Researcher: The target is a CspA family cold shock protein from Rhodobacterales.

Target sequence: MMDGIVLWVDAESDKAMIWCSDHGDLAYVSSAEALVGTTTMPEVGTMVSIKTRIVNGIRFCYQLTPLQRNAAPELAQALRNIAAA

Starting minibinder: SSILREFARFLRIMGSELSVRELESFLAAAMAFAVALKRMGPASGLTDEEIERELQEVKDIIREAKRRQQ

Computed backbone of the complex, before any changes:
Amino acid sequence: MMDGIVLWVDAESDKAMIWCSDHGDLAYVSSAEALVGTTTMPEVGTMVSIKTRIVNGIRFCYQLTPLQRNAAPELAQALRNIAAA
Amino acid sequence: SSILREFARFLRIMGSELSVRELESFLAAAMAFAVALKRMGPASGLTDEEIERELQEVKDIIREAKRRQQ
């Protein structure tokens, strides 16, 4: 179990990608079934707690618990600015 | 390992499992990360050329994955 920061979210398909605190592989959320304590994917920049397993070379996140919103405000703002351009 | 290289690695394995819309969303994220990395300058540990090369790899993988899905 480790901490991470949400880097990318596709709310329509309930997918997300997490930058992990061990600075290793990204963690991939493939469905909302991973969410704990919420029914919607957290926003980019949210600090999360995750449980992962490696399947076929991919780090899958099977449990994701939001810890703190806007934990990386400068990263989130940079991503929003680029997406708007 | 950089975030762009990790995106490429993920997409190389999982790209066929993603829809065209999801692939386009990943591309937008990769482009955003490339700009953010360039703004970091030397602190990123990458030159602009390395960042562009890694971004191009992500673009190529996405292009091929989209072609295979028609």

Modeller: All structures and effects described here are computed predictions rather than measurements, and real binding may differ.

Researcher: Does the binder's Arg21 to His variant show enhanced affinity over the starting sequence?

Modeller: No, predicted affinity is comparable, so Arg21 stays. From helix 2, arginine forms salt bridges with the target's Asp10 and Glu12. Histidine gives these up but hydrogen-bonds to Asp10 and still rests against Glu12, which may compensate.

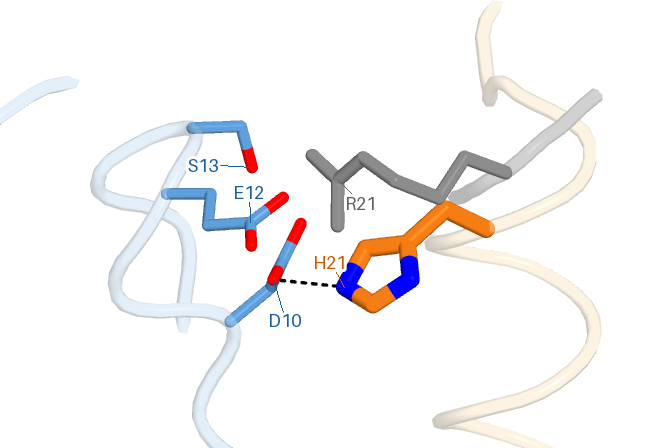
Arg21 to His, with the old side chain gray, the new one orange, and target Asp10, Glu12 and Ser13 blue. Here and below, any dashes link polar atoms that lie close in one sampled model; the text goes by what most predictions agree on, which may be fewer bonds.

Researcher: Do Glu6 to Pro, Leu18 to Lys and Val35 to Lys render the binder less effective?

Modeller: Yes, less effective in the prediction. The original residues touch target Leu26, Lys15 and Ile82, respectively, but the variant cannot be placed reliably. Proline may disturb helix 1, and the lysines may suit neither a positive neighbour nor a hydrophobic one.

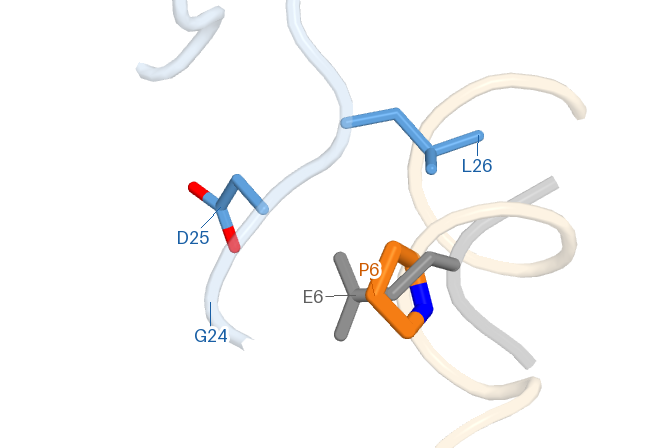
Glu6 to Pro, with target Gly24, Asp25 and Leu26.

Researcher: What's the effect of Phe10 to Ile, Glu22 to Lys and Phe26 to Val?

Modeller: Negative, as modelled. In the parent sequence, Phe10 lies against target Met17, Tyr28 and Ile58, Phe26 meets Trp8 and Met17, and Glu22 hydrogen-bonds to Ser13. The variant's binding position is uncertain. Removing both rings may thin the hydrophobic core, although the charge reversal could also contribute.

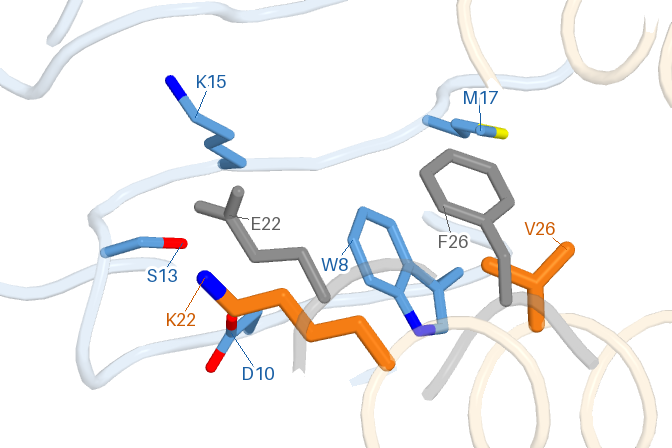
Glu22 to Lys and Phe26 to Val, with target Trp8, Asp10, Ser13, Lys15 and Met17.

Researcher: How would you classify binding with Glu6 to Tyr, Met14 to Val and Phe33 to Ile?

Modeller: Decreased, by prediction. Met14 originally reaches target Ile58 and Phe60, while Phe33 covers target Leu7 and Leu79. Shorter, branched replacements might lose that reach, but without a dependable structure their effects cannot be separated from that of the tyrosine.

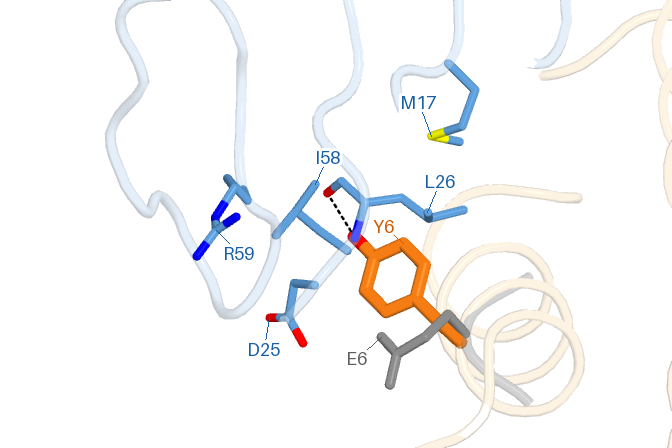
Glu6 to Tyr, with target Met17, Asp25, Leu26 and Ile58.

Researcher: What do Glu6 to Trp, Arg21 to Tyr and Ser25 to Met do to binding?

Modeller: They greatly weaken predicted binding, and no convincing arrangement emerges. The variant removes the arginine that pairs with target Asp10 and Glu12, and the serine that hydrogen-bonds to target Trp8. Those losses or the added bulk could be responsible.

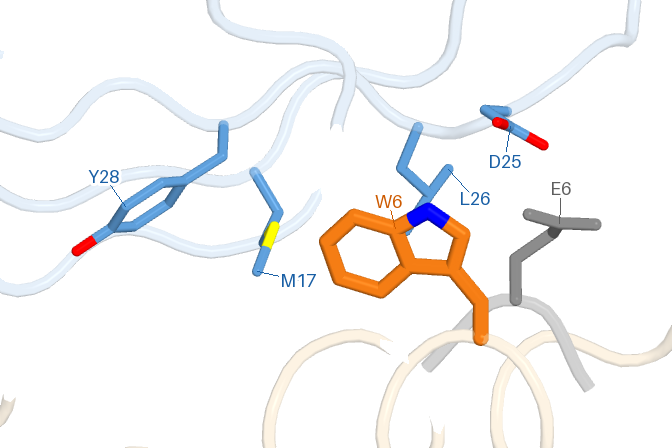
Glu6 to Trp, with target Met17, Asp25, Leu26 and Tyr28.

Researcher: Does the Ala32 to Leu variant show enhanced affinity over the parent sequence?

Modeller: No, computed affinity is comparable, so alanine stays. In helix 2 it touches target Ile82, and leucine extends to Leu79 as well. There seems to be room for a larger side chain, but little reward.

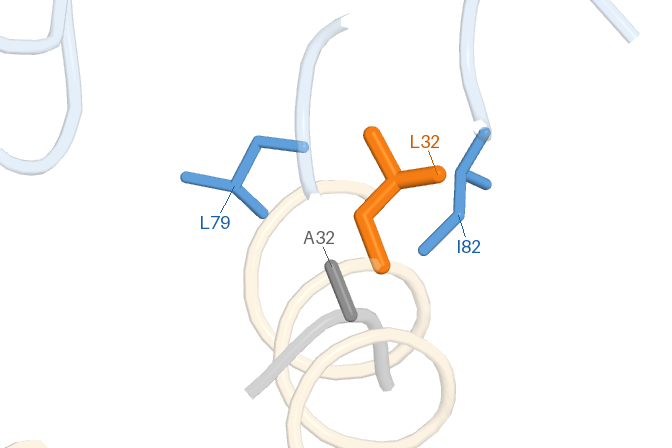
Ala32 to Leu, with target Leu79 and Ile82.

Researcher: Do Met14 to Pro, Glu22 to Tyr and Ala32 to Leu make the binder less effective?

Modeller: Yes, it is predicted to be far less effective, with no reliable placement. Leu32 is tolerated alone, so suspicion falls on the others. Proline may distort helix 1 where methionine meets target Ile58, while tyrosine may crowd target Ser13 and Lys15.

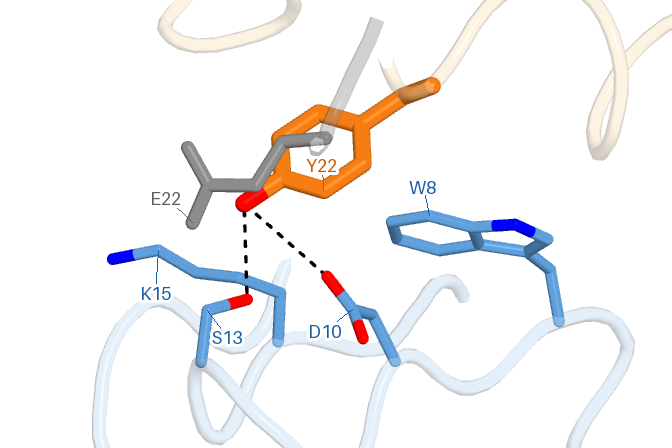
Glu22 to Tyr, with target Trp8, Asp10, Ser13 and Lys15.

Researcher: What's the effect of Phe10 to Trp, Ile13 to Gln and Leu18 to Tyr?

Modeller: Negative, and strongly so in the prediction. Phe10 and Ile13 normally share target Ile58, while Leu18 touches target Lys15. The new contacts are unresolved. A larger ring and a polar amide may fit poorly around Ile58, but no substitution is isolated.

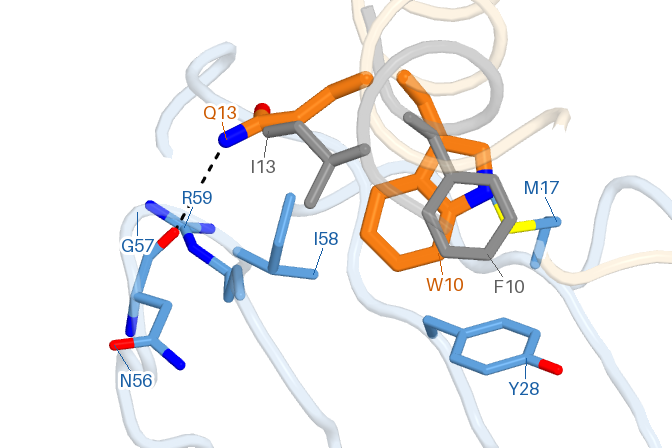
Phe10 to Trp and Ile13 to Gln, with target Met17, Tyr28, Gly57 and Ile58.

Researcher: What does Ser25 to Leu do to binding?

Modeller: It sharply weakens modelled binding. This helix 2 serine sits against target Trp8 and hydrogen-bonds to it, whereas the leucine variant finds no trustworthy fit. Leucine is larger and lacks the hydroxyl, suggesting that the site needs small size, a hydrogen bond, or both.

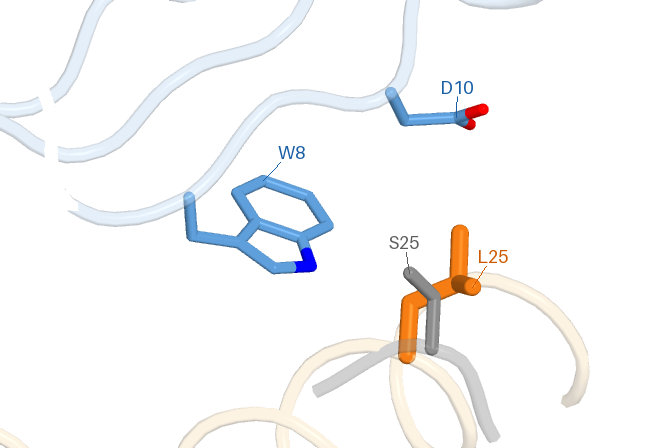
Ser25 to Leu, with target Trp8 and Asp10.

Researcher: Does the Leu18 to Phe variant show enhanced affinity?

Modeller: Yes, predicted affinity is greatly enhanced, and Phe18 enters the parent sequence. From the loop between the helices, leucine touches only target Lys15, while phenylalanine also reaches Tyr28. Binder Met14 shifts from target Phe60 to Tyr28 too, so the ring plausibly completes a hydrophobic cluster around that tyrosine.

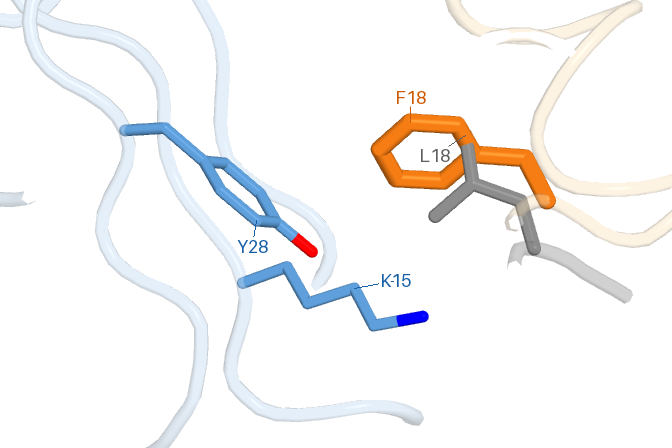
Leu18 to Phe, with target Lys15 and Tyr28.

Researcher: Does Ala36 to Val render the binder less effective?

Modeller: No, more effective as modelled, so Val36 is carried forward. Alanine at this helix 2 position makes no lasting contact, whereas valine reaches Leu75 on a target helix. Its extra methyl groups probably bury more nonpolar surface.

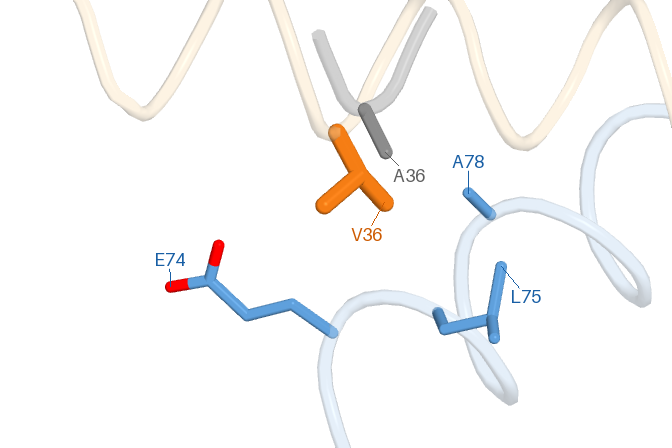
Ala36 to Val, with target Glu74, Leu75 and Ala78.

Researcher: What's the effect of Phe18 to Ile?

Modeller: Negative, with a large predicted loss. Phenylalanine lies against target Lys15 and Tyr28, but isoleucine only grazes Tyr28, and binder Glu22 loses its salt bridge to Lys15. Hydrophobicity alone seems insufficient without the ring's reach and flat face.

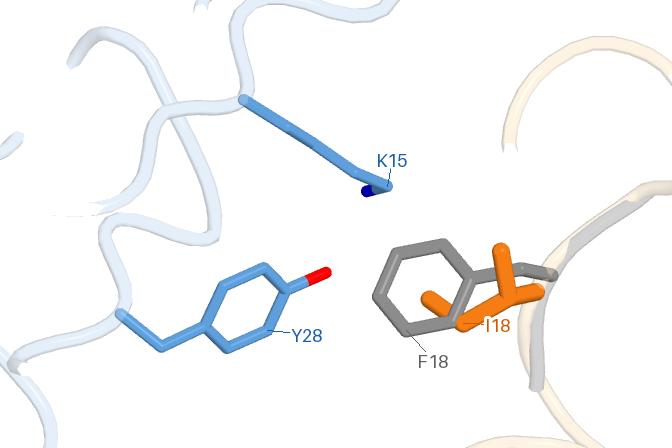
Phe18 to Ile, with target Lys15 and Tyr28.

Researcher: Is binding increased, decreased or unchanged by Met31 to Leu?

Modeller: Unchanged in the prediction, so Met31 stays. Both side chains lean on target Ile82 from helix 2, and either seems to supply enough nonpolar surface.

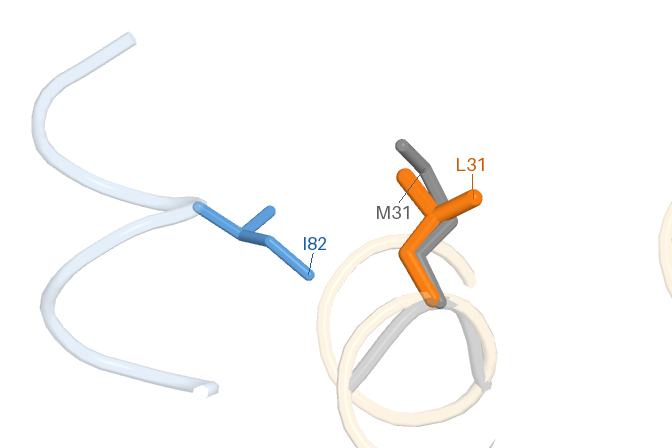
Met31 to Leu, with target Ile82.

Researcher: What do Met14 to Ala, Phe18 to Leu and Val35 to Ala do to binding?

Modeller: They are expected to weaken it greatly. Residue 14 loses target Tyr28 and scarcely reaches Ile58, residue 18 loses target Lys15 and only brushes Tyr28, and residue 35 lets go of target Ala78. The earlier comparison of leucine and phenylalanine implicates position 18, though all three truncations may contribute.

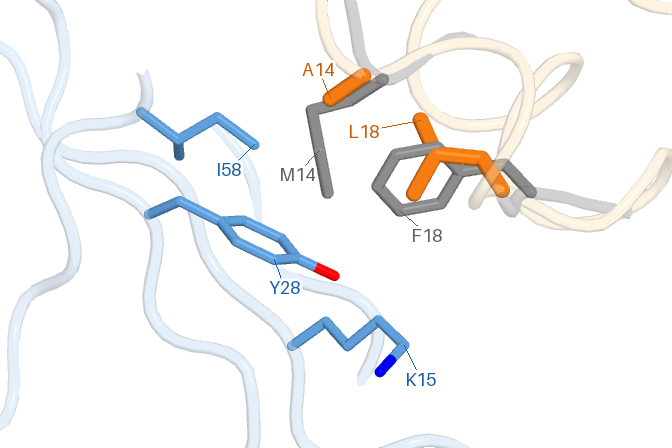
Phe18 to Leu and Met14 to Ala, with target Lys15, Tyr28 and Ile58.

Researcher: Does the Glu22 to Arg variant show enhanced affinity over the parent sequence?

Modeller: No, predicted affinity is diminished. On helix 2, glutamate pairs with target Lys15 but sits near the like-charged Asp10. Arginine pairs with Asp10 instead, keeps the hydrogen bond to target Ser13, and touches Trp8 and Lys15. These contacts look favourable and don't readily explain the decline, although a positive charge beside Lys15 may be costly.

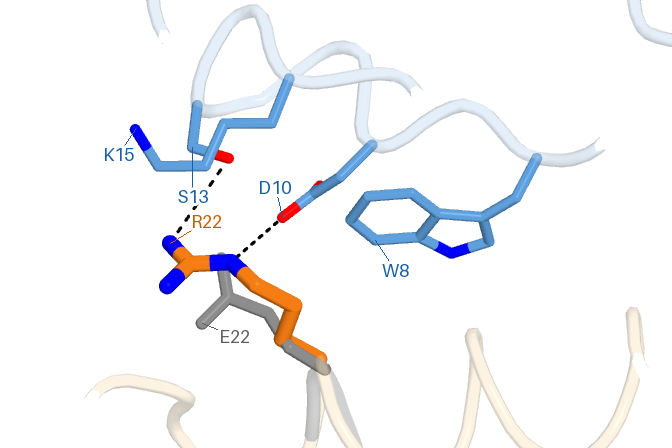
Glu22 to Arg, with target Trp8, Asp10, Ser13 and Lys15.

Researcher: Does Phe10 to Gln make the binder less effective?

Modeller: Yes, less effective by prediction. From helix 1, phenylalanine spans target Met17, Tyr28 and Ile58. Glutamine keeps Met17 and picks up Leu26 but loses the other two. A polar amide is probably a poor cover for this hydrophobic face of the target's strands.

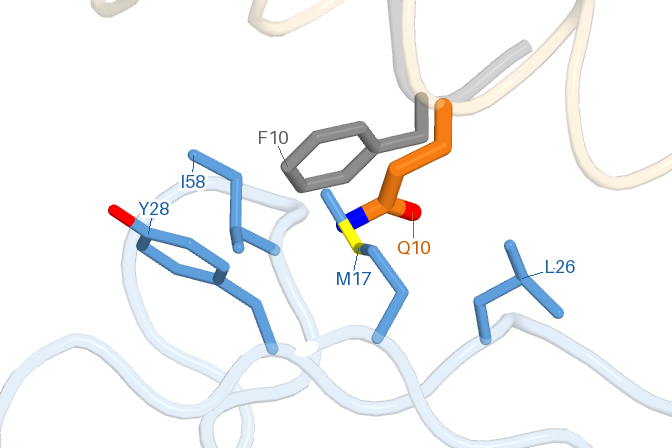
Phe10 to Gln, with target Met17, Leu26, Tyr28 and Ile58.

Researcher: What's the effect of Arg21 to Glu?

Modeller: Negative, as computed. The salt bridges to target Asp10 and Glu12 disappear, and glutamate makes no stable contact. Since histidine is tolerated, this acidic patch seems to accept a positive charge or a hydrogen-bond donor while repelling another acid.

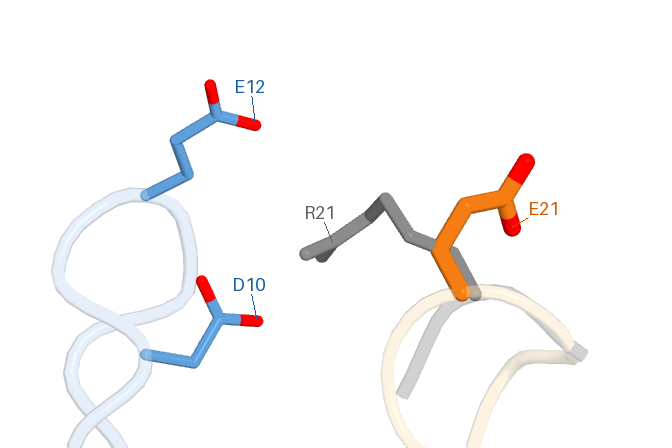
Arg21 to Glu, with target Asp10 and Glu12.

Researcher: How would you classify binding with Ile3 to Pro, Ala28 to Leu and Phe33 to Ile?

Modeller: Increased, in the prediction, and all three join the parent sequence. Leu28 settles against target Ile82, which alanine hardly reaches. Pro3 keeps target Trp19 but loses Leu7, while Ile33 keeps target Leu7 but loses Leu75. Binder Ser1 also gains a backbone hydrogen bond to target His23. Proline is often tolerated at the start of a helix, and leucine may fill a gap, but no single substitution can be credited.

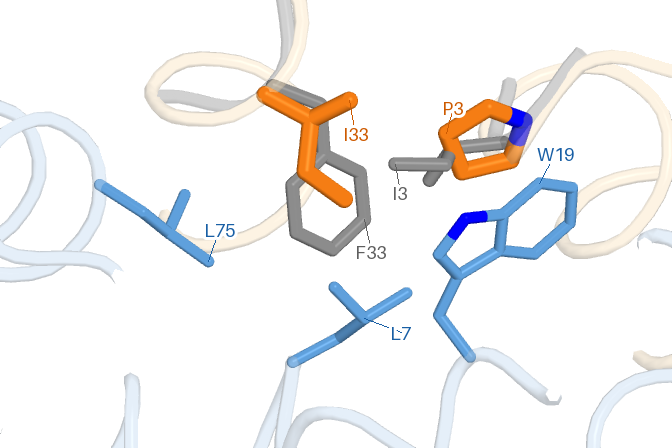
Ile3 to Pro and Phe33 to Ile, with target Leu7, Trp19 and Leu75.

Researcher: What do Ile13 to Val, Glu22 to Leu and Phe26 to Val do to binding?

Modeller: Nothing notable; predicted binding holds steady, and the parent sequence stays. Val13 keeps target Ile58, and Val26 keeps target Trp8 but loses Met17. Leu22 trades glutamate's polar contacts for packing against target Trp8, Asp10 and Lys15, and removes the like charge near Asp10. Gains and losses may cancel.

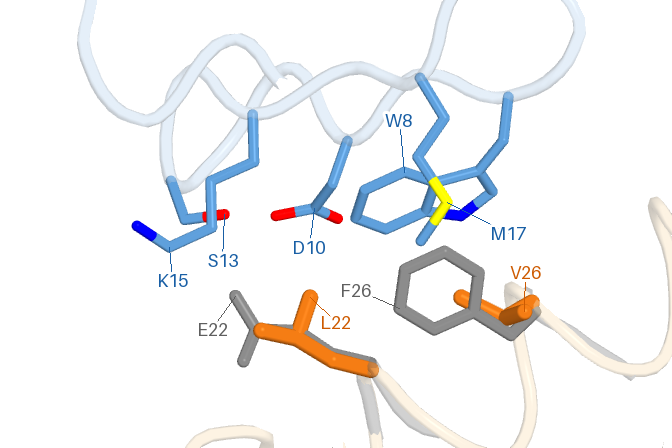
Glu22 to Leu and Phe26 to Val, with target Trp8, Asp10, Ser13, Lys15 and Met17.

Researcher: Which design ranks best overall?

Modeller: The one carrying Ile3 to Pro, Leu18 to Phe, Ala28 to Leu, Phe33 to Ile and Ala36 to Val. It is predicted to bind far better than the start, with a confidently modelled interface.

Final sequence: SSPLREFARFLRIMGSEFSVRELESFLLAAMAIAVVLKRMGPASGLTDEEIERELQEVKDIIREAKRRQQ

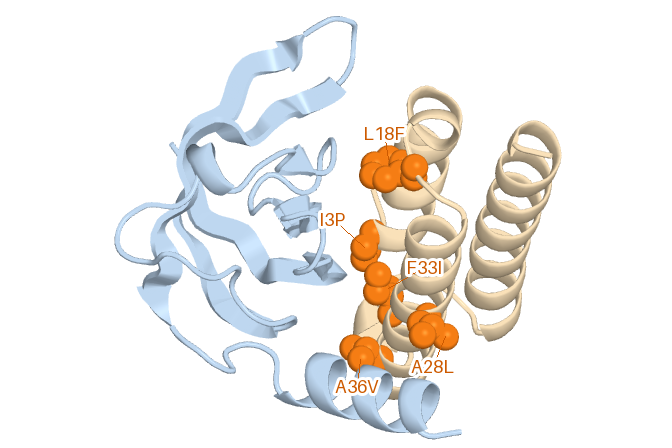
The final complex, with the target pale blue, the binder pale orange, and side chains that differ from the start as orange spheres.

Researcher: What does this target want from a binder?

Modeller: The predictions favour hydrophobic cover over the target's strands. The clearest preferences are binder Phe18 against target Lys15 and Tyr28, and binder Phe10 against target Met17, Tyr28 and Ile58, with binder Phe7, Ile13 and Met14 packing alongside. Against the target's helical Leu75 and Ile82, they favour aliphatic side chains on helix 2, namely Val36 and possibly Leu28, although leucine at 31 or 32 adds nothing evident.

Among the binder's polar positions, they favour a small serine at 25 beside target Trp8, and arginine or histidine at 21 facing target Asp10 and Glu12. They disfavour aliphatic replacements at 18, glutamine at 10, bulk at 25, an acid at 21 and arginine at 22. Proline is accommodated at position 3, but further into helix 1 it appears only in poorer variants with other substitutions, so that warning is tentative.